# Antibody Fv replacements against diaminopimelate decarboxylase

The target was diaminopimelate decarboxylase from Actinomycetes.

Target sequence: MASMTWDTEFECVIRCYLPSLDMDAPLDPDLVLSAFGLDSIGMVGLIASLEQMYGVVFPDEELVPANFATPRAAWATVTSLIAADRLAG

Starting Fv, numbered sequentially along each chain: VH: QVQLVQSGAEVKKPGASVKVSCKASGYTFTDYRIEWVRQAPRQGLEWMGEIKPKNGFARLNQKFKDRVTMTRDTSTSTVYMELSSLRSEDTAVYYCARMVYYQAMAYWGQGTLVTVSS VL: DIVMTQTPLSLSVTPGQPASISCRSSQSVLLSNGLKGLYWYLHKPGQPPQLLIYEISKRYSGVPDRFSGSGSGTDFTLKISRVEAEDVGVYYCMQLDPLFTTFGGGTKVEIK

In silico complex, binder last:
Amino acid sequence: MASMTWDTEFECVIRCYLPSLDMDAPLDPDLVLSAFGLDSIGMVGLIASLEQMYGVVFPDEELVPANFATPRAAWATVTSLIAADRLAG
Amino acid sequence: QVQLVQSGAEVKKPGASVKVSCKASGYTFTDYRIEWVRQAPRQGLEWMGEIKPKNGFARLNQKFKDRVTMTRDTSTSTVYMELSSLRSEDTAVYYCARMVYYQAMAYWGQGTLVTVSS
Amino acid sequence: DIVMTQTPLSLSVTPGQPASISCRSSQSVLLSNGLKGLYWYLHKPGQPPQLLIYEISKRYSGVPDRFSGSGSGTDFTLKISRVEAEDVGVYYCMQLDPLFTTFGGGTKVEIK
Repeated sequence: MASMTWDTEFECVIRCYLPSLDMDAPLDPDLVLSAFGLDSIGMVGLIASLEQMYGVVFPDEELVPANFATPRAAWATVTSLIAADRLAG
Repeated sequence: QVQLVQSGAEVKKPGASVKVSCKASGYTFTDYRIEWVRQAPRQGLEWMGEIKPKNGFARLNQKFKDRVTMTRDTSTSTVYMELSSLRSEDTAVYYCARMVYYQAMAYWGQGTLVTVSS
Repeated sequence: DIVMTQTPLSLSVTPGQPASISCRSSQSVLLSNGLKGLYWYLHKPGQPPQLLIYEISKRYSGVPDRFSGSGSGTDFTLKISRVEAEDVGVYYCMQLDPLFTTFGGGTKVEIK
């Protein structure tokens, strides 16, 4: 398993939107976020929190359910956008 | 010609704060990120974080997250790095550098010595 | 966390002789957009760091051709074909990652 490690702040933000995940349970990269309490209102909040935390704005084409279905997908989407922004300038 | 000019040396007591400035010229200030890197005596280079001048967002090395604030003033083309709760191990030369995509940090400020002593 | 390991920690070189510095990264330097995020810097006494090599092997403007970079994956080398007095200083490899920038521990080059 290549490092799928995200930073501590990413994990904290994700857990804030998973009321059904025990505090002691690990955040599995393939965990289905909707199965642990992430609903459509929570999804909007999660996206806004990630934008503020990482100083990015998700373009509309990245706002698709698959990009935020699991921690792995969300992290990949965030890091791709950060890299694109860092590389633009 | 790209130039980054930093504020002068500082002497501080433990527990104080220091704010180092880095004034950019010779390019469009808001187009490029500014990195902060330090070197303590007999130690290597250590990345502290970066700021995007266009919107003021900073991304910080987790080691410094609770003690570092990075800001900018677009009207003076200047970025600032403030380090609080200073300790003797924060004695170092602090550099700003401009980040450019594939070449990373090619333009550096002259460095600012911060000495923390009782 | 990315760890960049440089060897040796120091070199003492007779002028005109070659020098070789190794850098190993704990993870691949190849980014998803094709960028090879491995760089070499020289930090001379009393001066800010200078960029020597970007993207593993490309010399920055004004860097003499006696400096060359090579490597792939996680193992990289900086070579100086003939060390000159002006080459004294500490050499650092650096990895550019989407979130972080990480320097190696440095290799001090001195003249015998």

All structures and binding effects described here were computed, and none was measured in an experiment.

## Heavy-chain CDRs

The first mutant, heavy-chain M99E in CDR-H3, was predicted to bind about as tightly as the starting Fv. It exchanged a flexible hydrophobic side chain for an acidic one. Neither antibody could be placed reliably on the target, so there were no contacts to compare. The starting Fv remained the template, the best design so far and the basis of the next mutant.

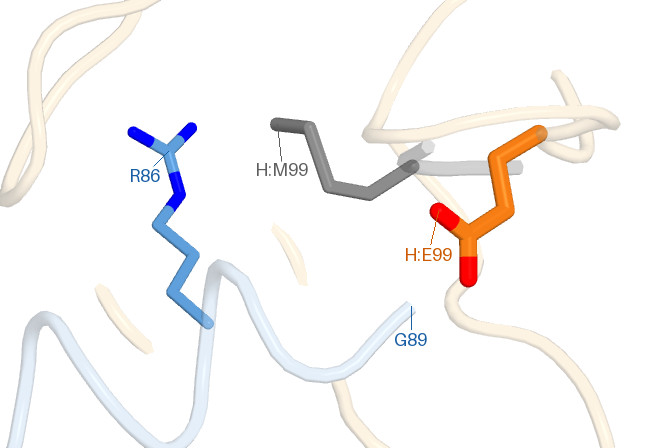
Heavy-chain M99E, with the old side chain in gray, the new one in orange, and target Arg86 and Gly89 in blue. Each close-up shows one of several predicted models, with close polar atoms joined by dashes; the text goes by what most predictions agree on, which may be fewer bonds.

Heavy-chain F57V in CDR-H2 left the predicted stability of the complex essentially unchanged. A small branched side chain took the place of an aromatic ring, but the binding mode stayed uncertain, and the template kept its phenylalanine.

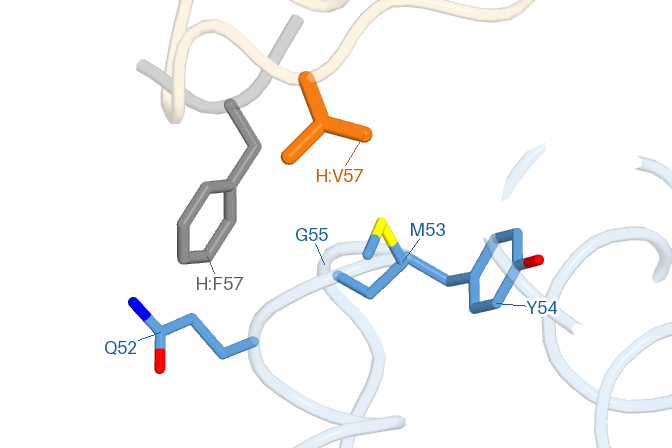
Heavy-chain F57V with target Gln52, Met53, Tyr54 and Gly55.

Heavy-chain R33N/K52Y was predicted to bind more weakly than the template. The pair replaced positive charges in CDR-H1 and CDR-H2 with a neutral amide and a phenol. Losing charge may have mattered against this acidic target, but no dependable structure supported that inference.

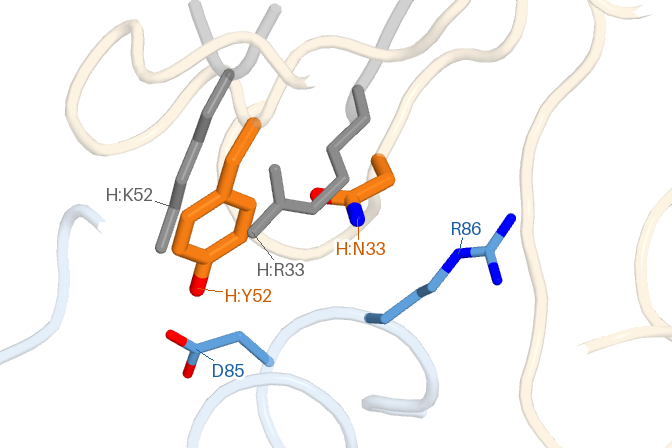
Heavy-chain R33N/K52Y with target Asp85 and Arg86.

## CDR-L3 and the heavy-chain loops

Heavy-chain K52Q with light-chain L99V was predicted to destabilize the complex. One replacement neutralized a CDR-H2 lysine, and the other shortened a hydrophobic side chain in CDR-L3. Both mutants lacking heavy-chain Lys52 had now fared worse, although each carried a second replacement and neither gave trustworthy contacts.

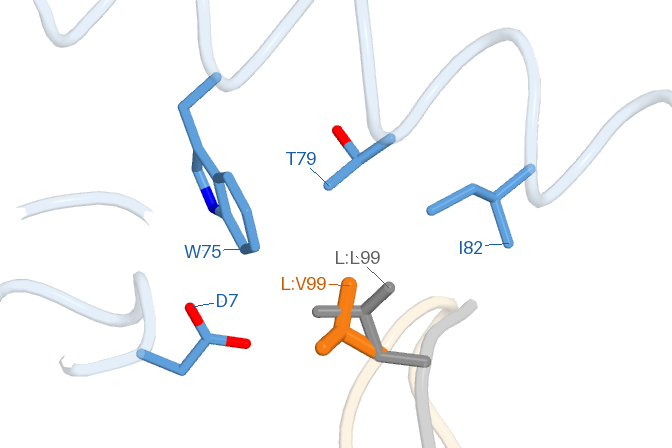
Light-chain L99V with target Asp7, Trp75, Thr79 and Ile82.

The mutant combining heavy-chain R33E with light-chain P98E was predicted to bind more weakly. It made the Fv more negative and removed a proline that restricted the CDR-L3 backbone. Charge repulsion and a looser loop were both plausible causes, but the geometry was too uncertain to choose between them.

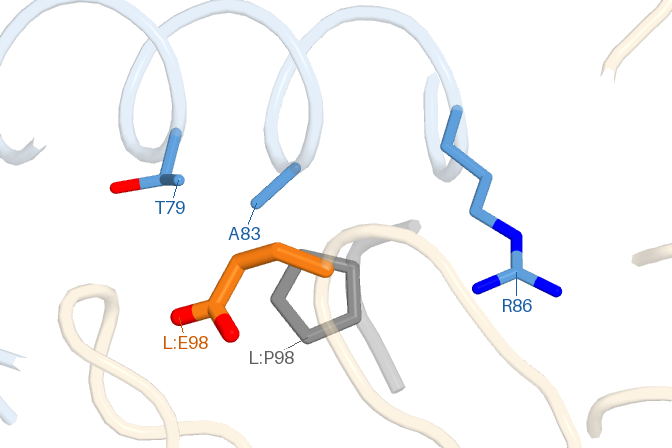
Light-chain P98E with target Thr79, Ala83 and Arg86.

On its own, light-chain T101Q was predicted to destabilize the complex. This suggested that the short, hydroxyl-bearing threonine suited this CDR-L3 position better than a longer amide, though no target partner could be assigned to either.

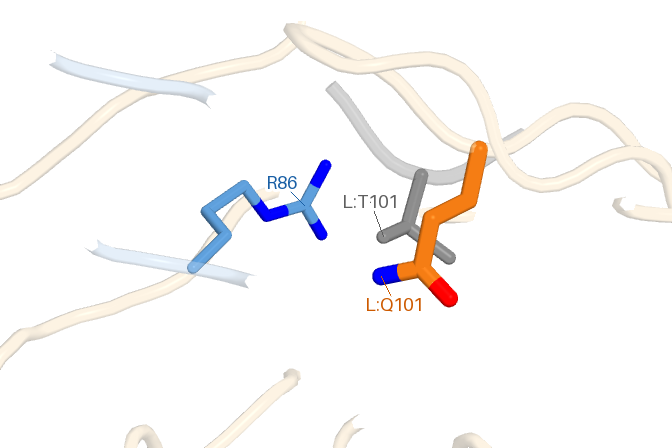
Light-chain T101Q with target Arg86.

Weaker binding was predicted for heavy-chain E50D/Y101F. Both replacements were conservative, shortening a CDR-H2 acid by one methylene and removing a hydroxyl from a CDR-H3 ring. With the orientation of the Fv unresolved, the loss had no structural explanation.

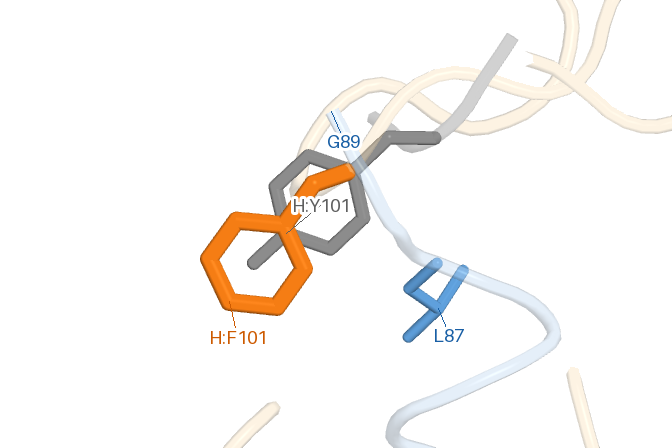
Heavy-chain Y101F with target Leu87 and Gly89.

Heavy-chain R33K with light-chain L99W made no appreciable difference to predicted binding. Lysine preserved the positive charge in CDR-H1, while tryptophan added considerable bulk to CDR-L3. Because neither mutant nor template had a settled position on the target, this said little about whether a formed interface had room for the indole.

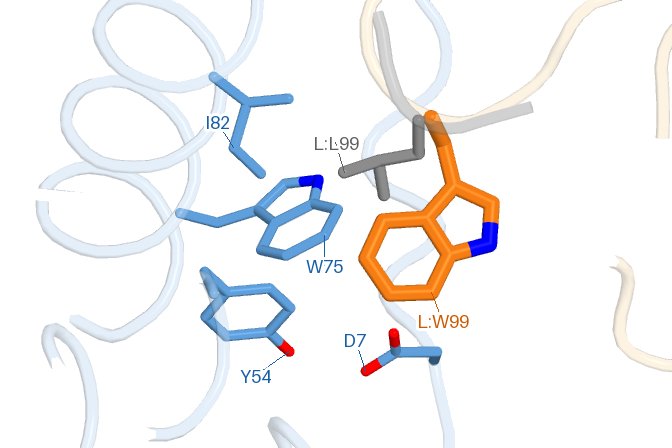
Light-chain L99W with target Asp7, Tyr54, Trp75 and Ile82.

Heavy-chain Y32V/R59Q was predicted neither to stabilize nor to destabilize the complex. Removing a ring from CDR-H1 and a charge from CDR-H2 again left the binding mode undefined. The starting Fv was still the template.

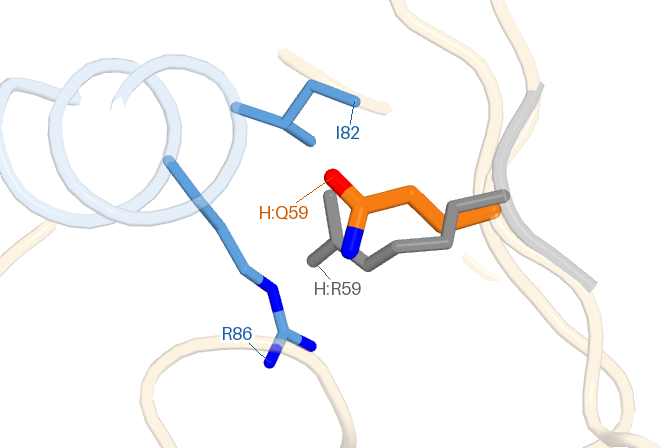
Heavy-chain R59Q with target Ile82 and Arg86, the old binder superimposed on the new pose.

## CDR-H1 and CDR-L1

Heavy-chain R33H with light-chain L35Y was predicted to bind far more tightly. Unlike its template, this mutant had a well-defined modeled interface, which engaged the target's C-terminal helix and tail. Heavy-chain His33 lay against target Asp85 and Gly89 and formed a backbone-to-backbone hydrogen bond with that glycine. Light-chain Tyr35, in CDR-L1, rested against target Leu87.

The compact imidazole may have accommodated the tail better than a long arginine, and the tyrosine ring may have offered the target leucine a broader hydrophobic surface. Neither replacement was tried alone, so the gain belonged to the pair. Both were carried into the new template.

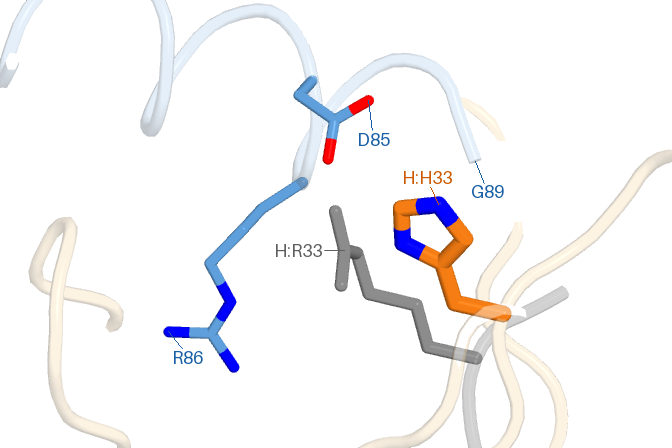
Heavy-chain R33H with target Asp85, Arg86 and Gly89.

## CDR-L3 and CDR-H3 around target Arg86

Light-chain F100T was predicted to stabilize the complex. Both phenylalanine and threonine hydrogen-bonded to target Arg86 through their own backbone, so the direct contact did not explain the gain. Elsewhere, the hydrogen bond from light-chain Ser32 moved from the backbone of target Ser80 to its side chain. A smaller, more polar residue may have let the light-chain loops settle differently. This mutant became the template.

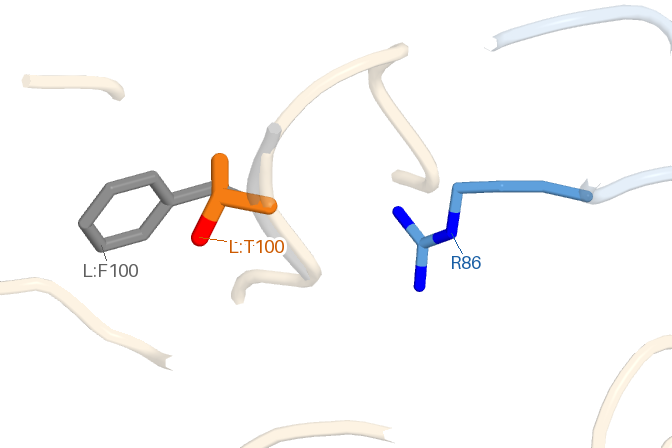
Light-chain F100T with target Arg86.

Heavy-chain M99D with light-chain T101I was predicted to destabilize the complex severely. In the template, heavy-chain Met99 contacted target Gly89 and light-chain Thr101 hydrogen-bonded to target Arg86. Neither new residue kept a persistent contact, and heavy-chain His33 lost its hold on target Asp85 and Gly89. New hydrogen bonds to target Arg86, from heavy-chain Gln103 and the backbone of light-chain Pro98, evidently did not compensate.

Isoleucine is branched like threonine but lacks its hydroxyl. That loss was a plausible contributor, consistent with the earlier preference for threonine over glutamine, although the added aspartate could also have been costly. Both replacements were dropped.

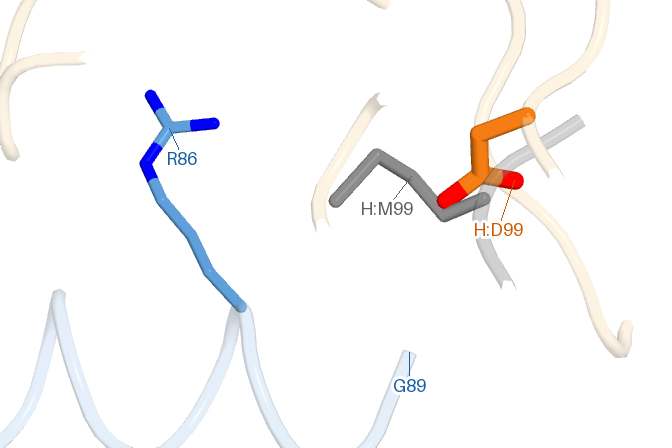
Heavy-chain M99D with target Arg86 and Gly89.

## The light chain along the C-terminal helix

With light-chain L31F in CDR-L1, the Fv was predicted to bind about as tightly as the template. Leucine touched target Ala83, and the larger phenylalanine reached target Leu87 as well. Meanwhile, packing was lost between light-chain Ser32 and target Ser80, and between light-chain Leu96 and target Arg86. The gain and losses appeared to cancel, and leucine was retained.

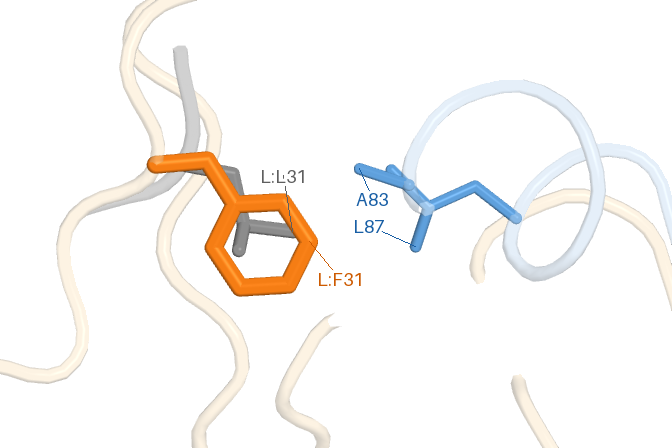
Light-chain L31F with target Ala83 and Leu87.

Light-chain L31I/P98H was predicted to bind more weakly. Isoleucine preserved the contact with target Ala83, while histidine kept proline's contacts with target Thr79 and Ile82 and also reached Ala83. However, light-chain Ser32 no longer packed against target Ser80, and light-chain Leu99 parted from target Tyr54. A close approach of like charges, heavy-chain Glu50 and target Asp85, also disappeared, apparently without offsetting the damage. Altered branching or the loss of proline's rigidity may have displaced the neighboring residues, and the template stood.

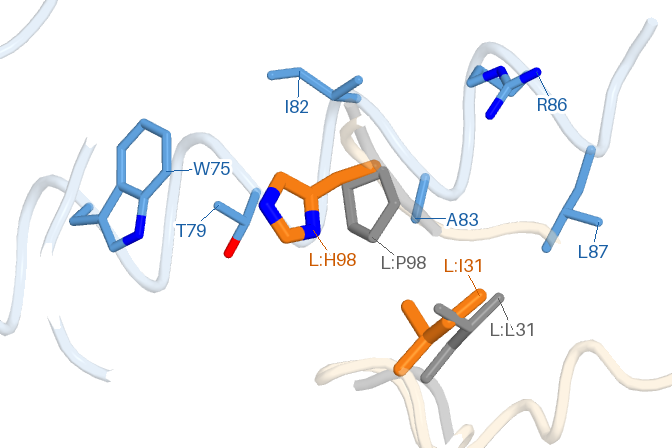
Light-chain L31I/P98H with target Trp75, Thr79, Ile82, Ala83, Arg86 and Leu87.

## CDR-H2 and CDR-L3

Heavy-chain E50D/F57G was predicted to bind far more weakly. In the template, heavy-chain Glu50 lay against target Arg86 and formed a salt bridge with it, while heavy-chain Phe57 covered target Met53, Tyr54 and Gly55 at the end of a helix. The mutant could no longer be positioned reliably. Aspartate may have been too short for the salt bridge, and glycine offered no side chain for packing, but their shares of the loss could not be separated. Neither was kept.

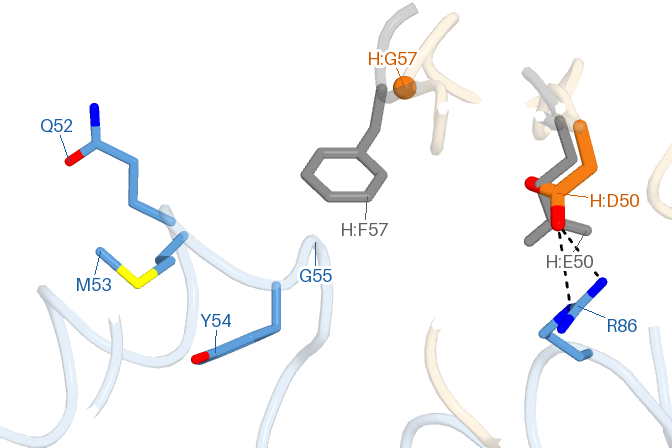
Heavy-chain E50D/F57G with target Gln52, Met53, Tyr54, Gly55 and Arg86.

Pairing heavy-chain E50L with light-chain L96I was predicted to destabilize the complex. Heavy-chain Leu50 still touched target Arg86 and removed the like-charge approach to target Asp85, but it could not form the salt bridge. Light-chain Leu96 had contacted target Arg86 and Leu87, whereas isoleucine reached only the arginine.

Light-chain Leu99 gained a contact with target Ile82, but heavy-chain Met99 lost target Gly89, and light-chain Ser32 lost its hydrogen bond to target Ser80. The salt bridge was probably worth more than the nearby repulsion cost, though the second replacement clouded that inference. The template was unchanged.

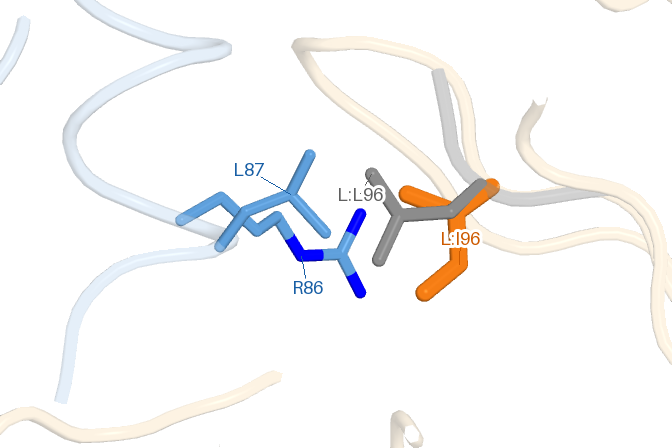
Light-chain L96I with target Arg86 and Leu87.

Light-chain L99Y was predicted to destabilize the complex greatly. Leucine had nestled against target Tyr54 and Trp75, and tyrosine kept both contacts while adding target Ile82. The only interaction lost was the hydrogen bond between light-chain Ser32 and target Ser80, which hardly explained so large an effect.

A rigid ring with a polar tip may have fitted this hydrophobic patch poorly despite touching more of it. Tryptophan had shown no penalty here, but only alongside another replacement in an Fv with no defined interface. Leucine stayed in the template.

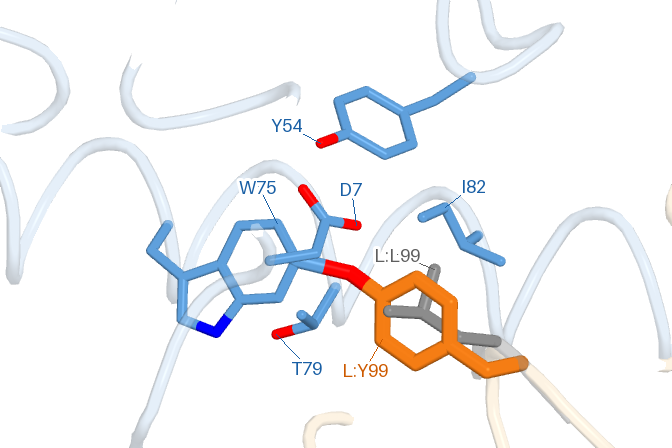
Light-chain L99Y with target Asp7, Tyr54, Trp75, Thr79 and Ile82.

## CDR-H3 and the C-terminal tail

Heavy-chain M99N/A104I was predicted to bind more tightly. Methionine had packed against target Gly89, and alanine had made no lasting contact. The new residues only grazed the target, asparagine at Arg86 and Gly89 and isoleucine at Arg86 and Leu87.

The larger changes were among their neighbors. Target Gly89 gained packing from heavy-chain Tyr32, and its backbone hydrogen bond switched from heavy-chain His33 to heavy-chain Tyr101. Heavy-chain Lys52 took over from His33 in packing against target Asp85, while heavy-chain Tyr102 lost a backbone hydrogen bond with target Leu87. The pair therefore seemed to act indirectly, perhaps by reshaping CDR-H3 around the tail. Neither could be credited alone, and both were carried forward.

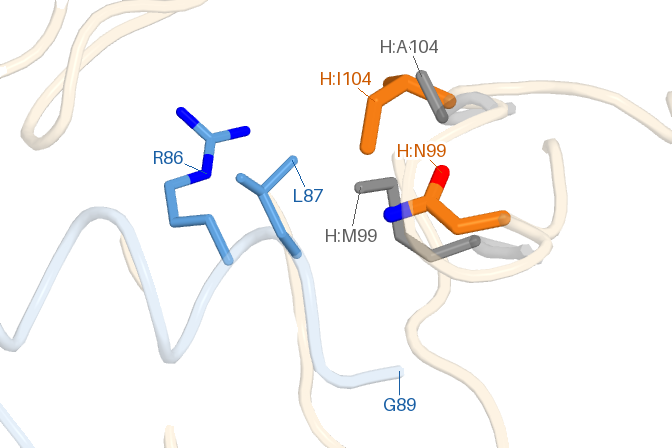
Heavy-chain M99N/A104I with target Arg86, Leu87 and Gly89.

## The whole interface

The best design carried heavy-chain R33H/M99N/A104I and light-chain L35Y/F100T. It had a confidently modeled interface and was predicted to bind far more tightly than the starting Fv.

Final Fv: VH: QVQLVQSGAEVKKPGASVKVSCKASGYTFTDYHIEWVRQAPRQGLEWMGEIKPKNGFARLNQKFKDRVTMTRDTSTSTVYMELSSLRSEDTAVYYCARNVYYQIMAYWGQGTLVTVSS VL: DIVMTQTPLSLSVTPGQPASISCRSSQSVLLSNGYKGLYWYLHKPGQPPQLLIYEISKRYSGVPDRFSGSGSGTDFTLKISRVEAEDVGVYYCMQLDPLTTTFGGGTKVEIK

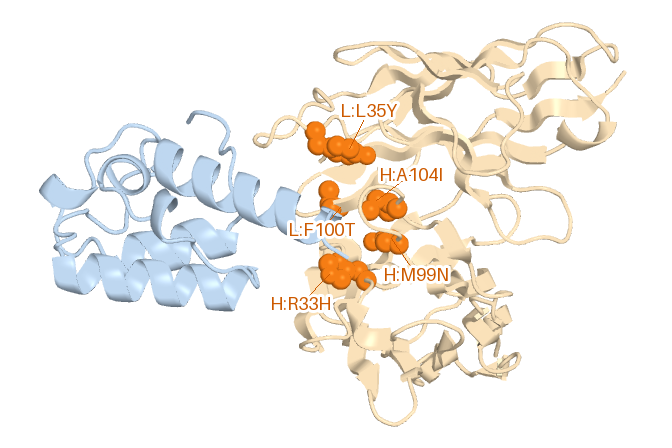
The whole final complex, with the target in pale blue, the binder in pale orange, and side chains that differ from the start as orange spheres.

The predictions favored a binder that surrounded target Arg86 with acids and hydrogen-bond acceptors. Heavy-chain Glu35 and Glu50 supplied salt bridges, while light-chain Thr101 and the backbones of light-chain Asp97 and Thr100 supplied hydrogen bonds. Basic residues met the target's acids, with heavy-chain Lys52 and Arg59 at target Asp85, and heavy-chain framework Lys65 at target Glu9.

Around this polar center, the favored design used aliphatic side chains along the helices: light-chain Leu99 at target Tyr54 and Trp75, light-chain Pro98 at target Thr79 and Ile82, and light-chain Leu31 at target Ala83, where phenylalanine was also tolerated. Heavy-chain Phe57 covered target Met53 to Gly55. Light-chain Tyr35 and Leu96 joined heavy-chain Tyr102 around target Leu87, and the aromatic heavy-chain residues Tyr32, His33 and Tyr101 held target Gly89.

Single replacements most clearly supported threonine at light-chain positions 100 and 101, and leucine over tyrosine at light-chain position 99. Paired replacements favored heavy-chain His33 with light-chain Tyr35, and heavy-chain Asn99 with Ile104. With individual effects unresolved, they also argued against shortening or neutralizing heavy-chain Glu50, removing the heavy-chain Lys52 charge or Phe57 ring, and replacing light-chain Pro98. Extra contact from a larger side chain brought no predicted benefit in the light chain when neighboring interactions were lost in exchange.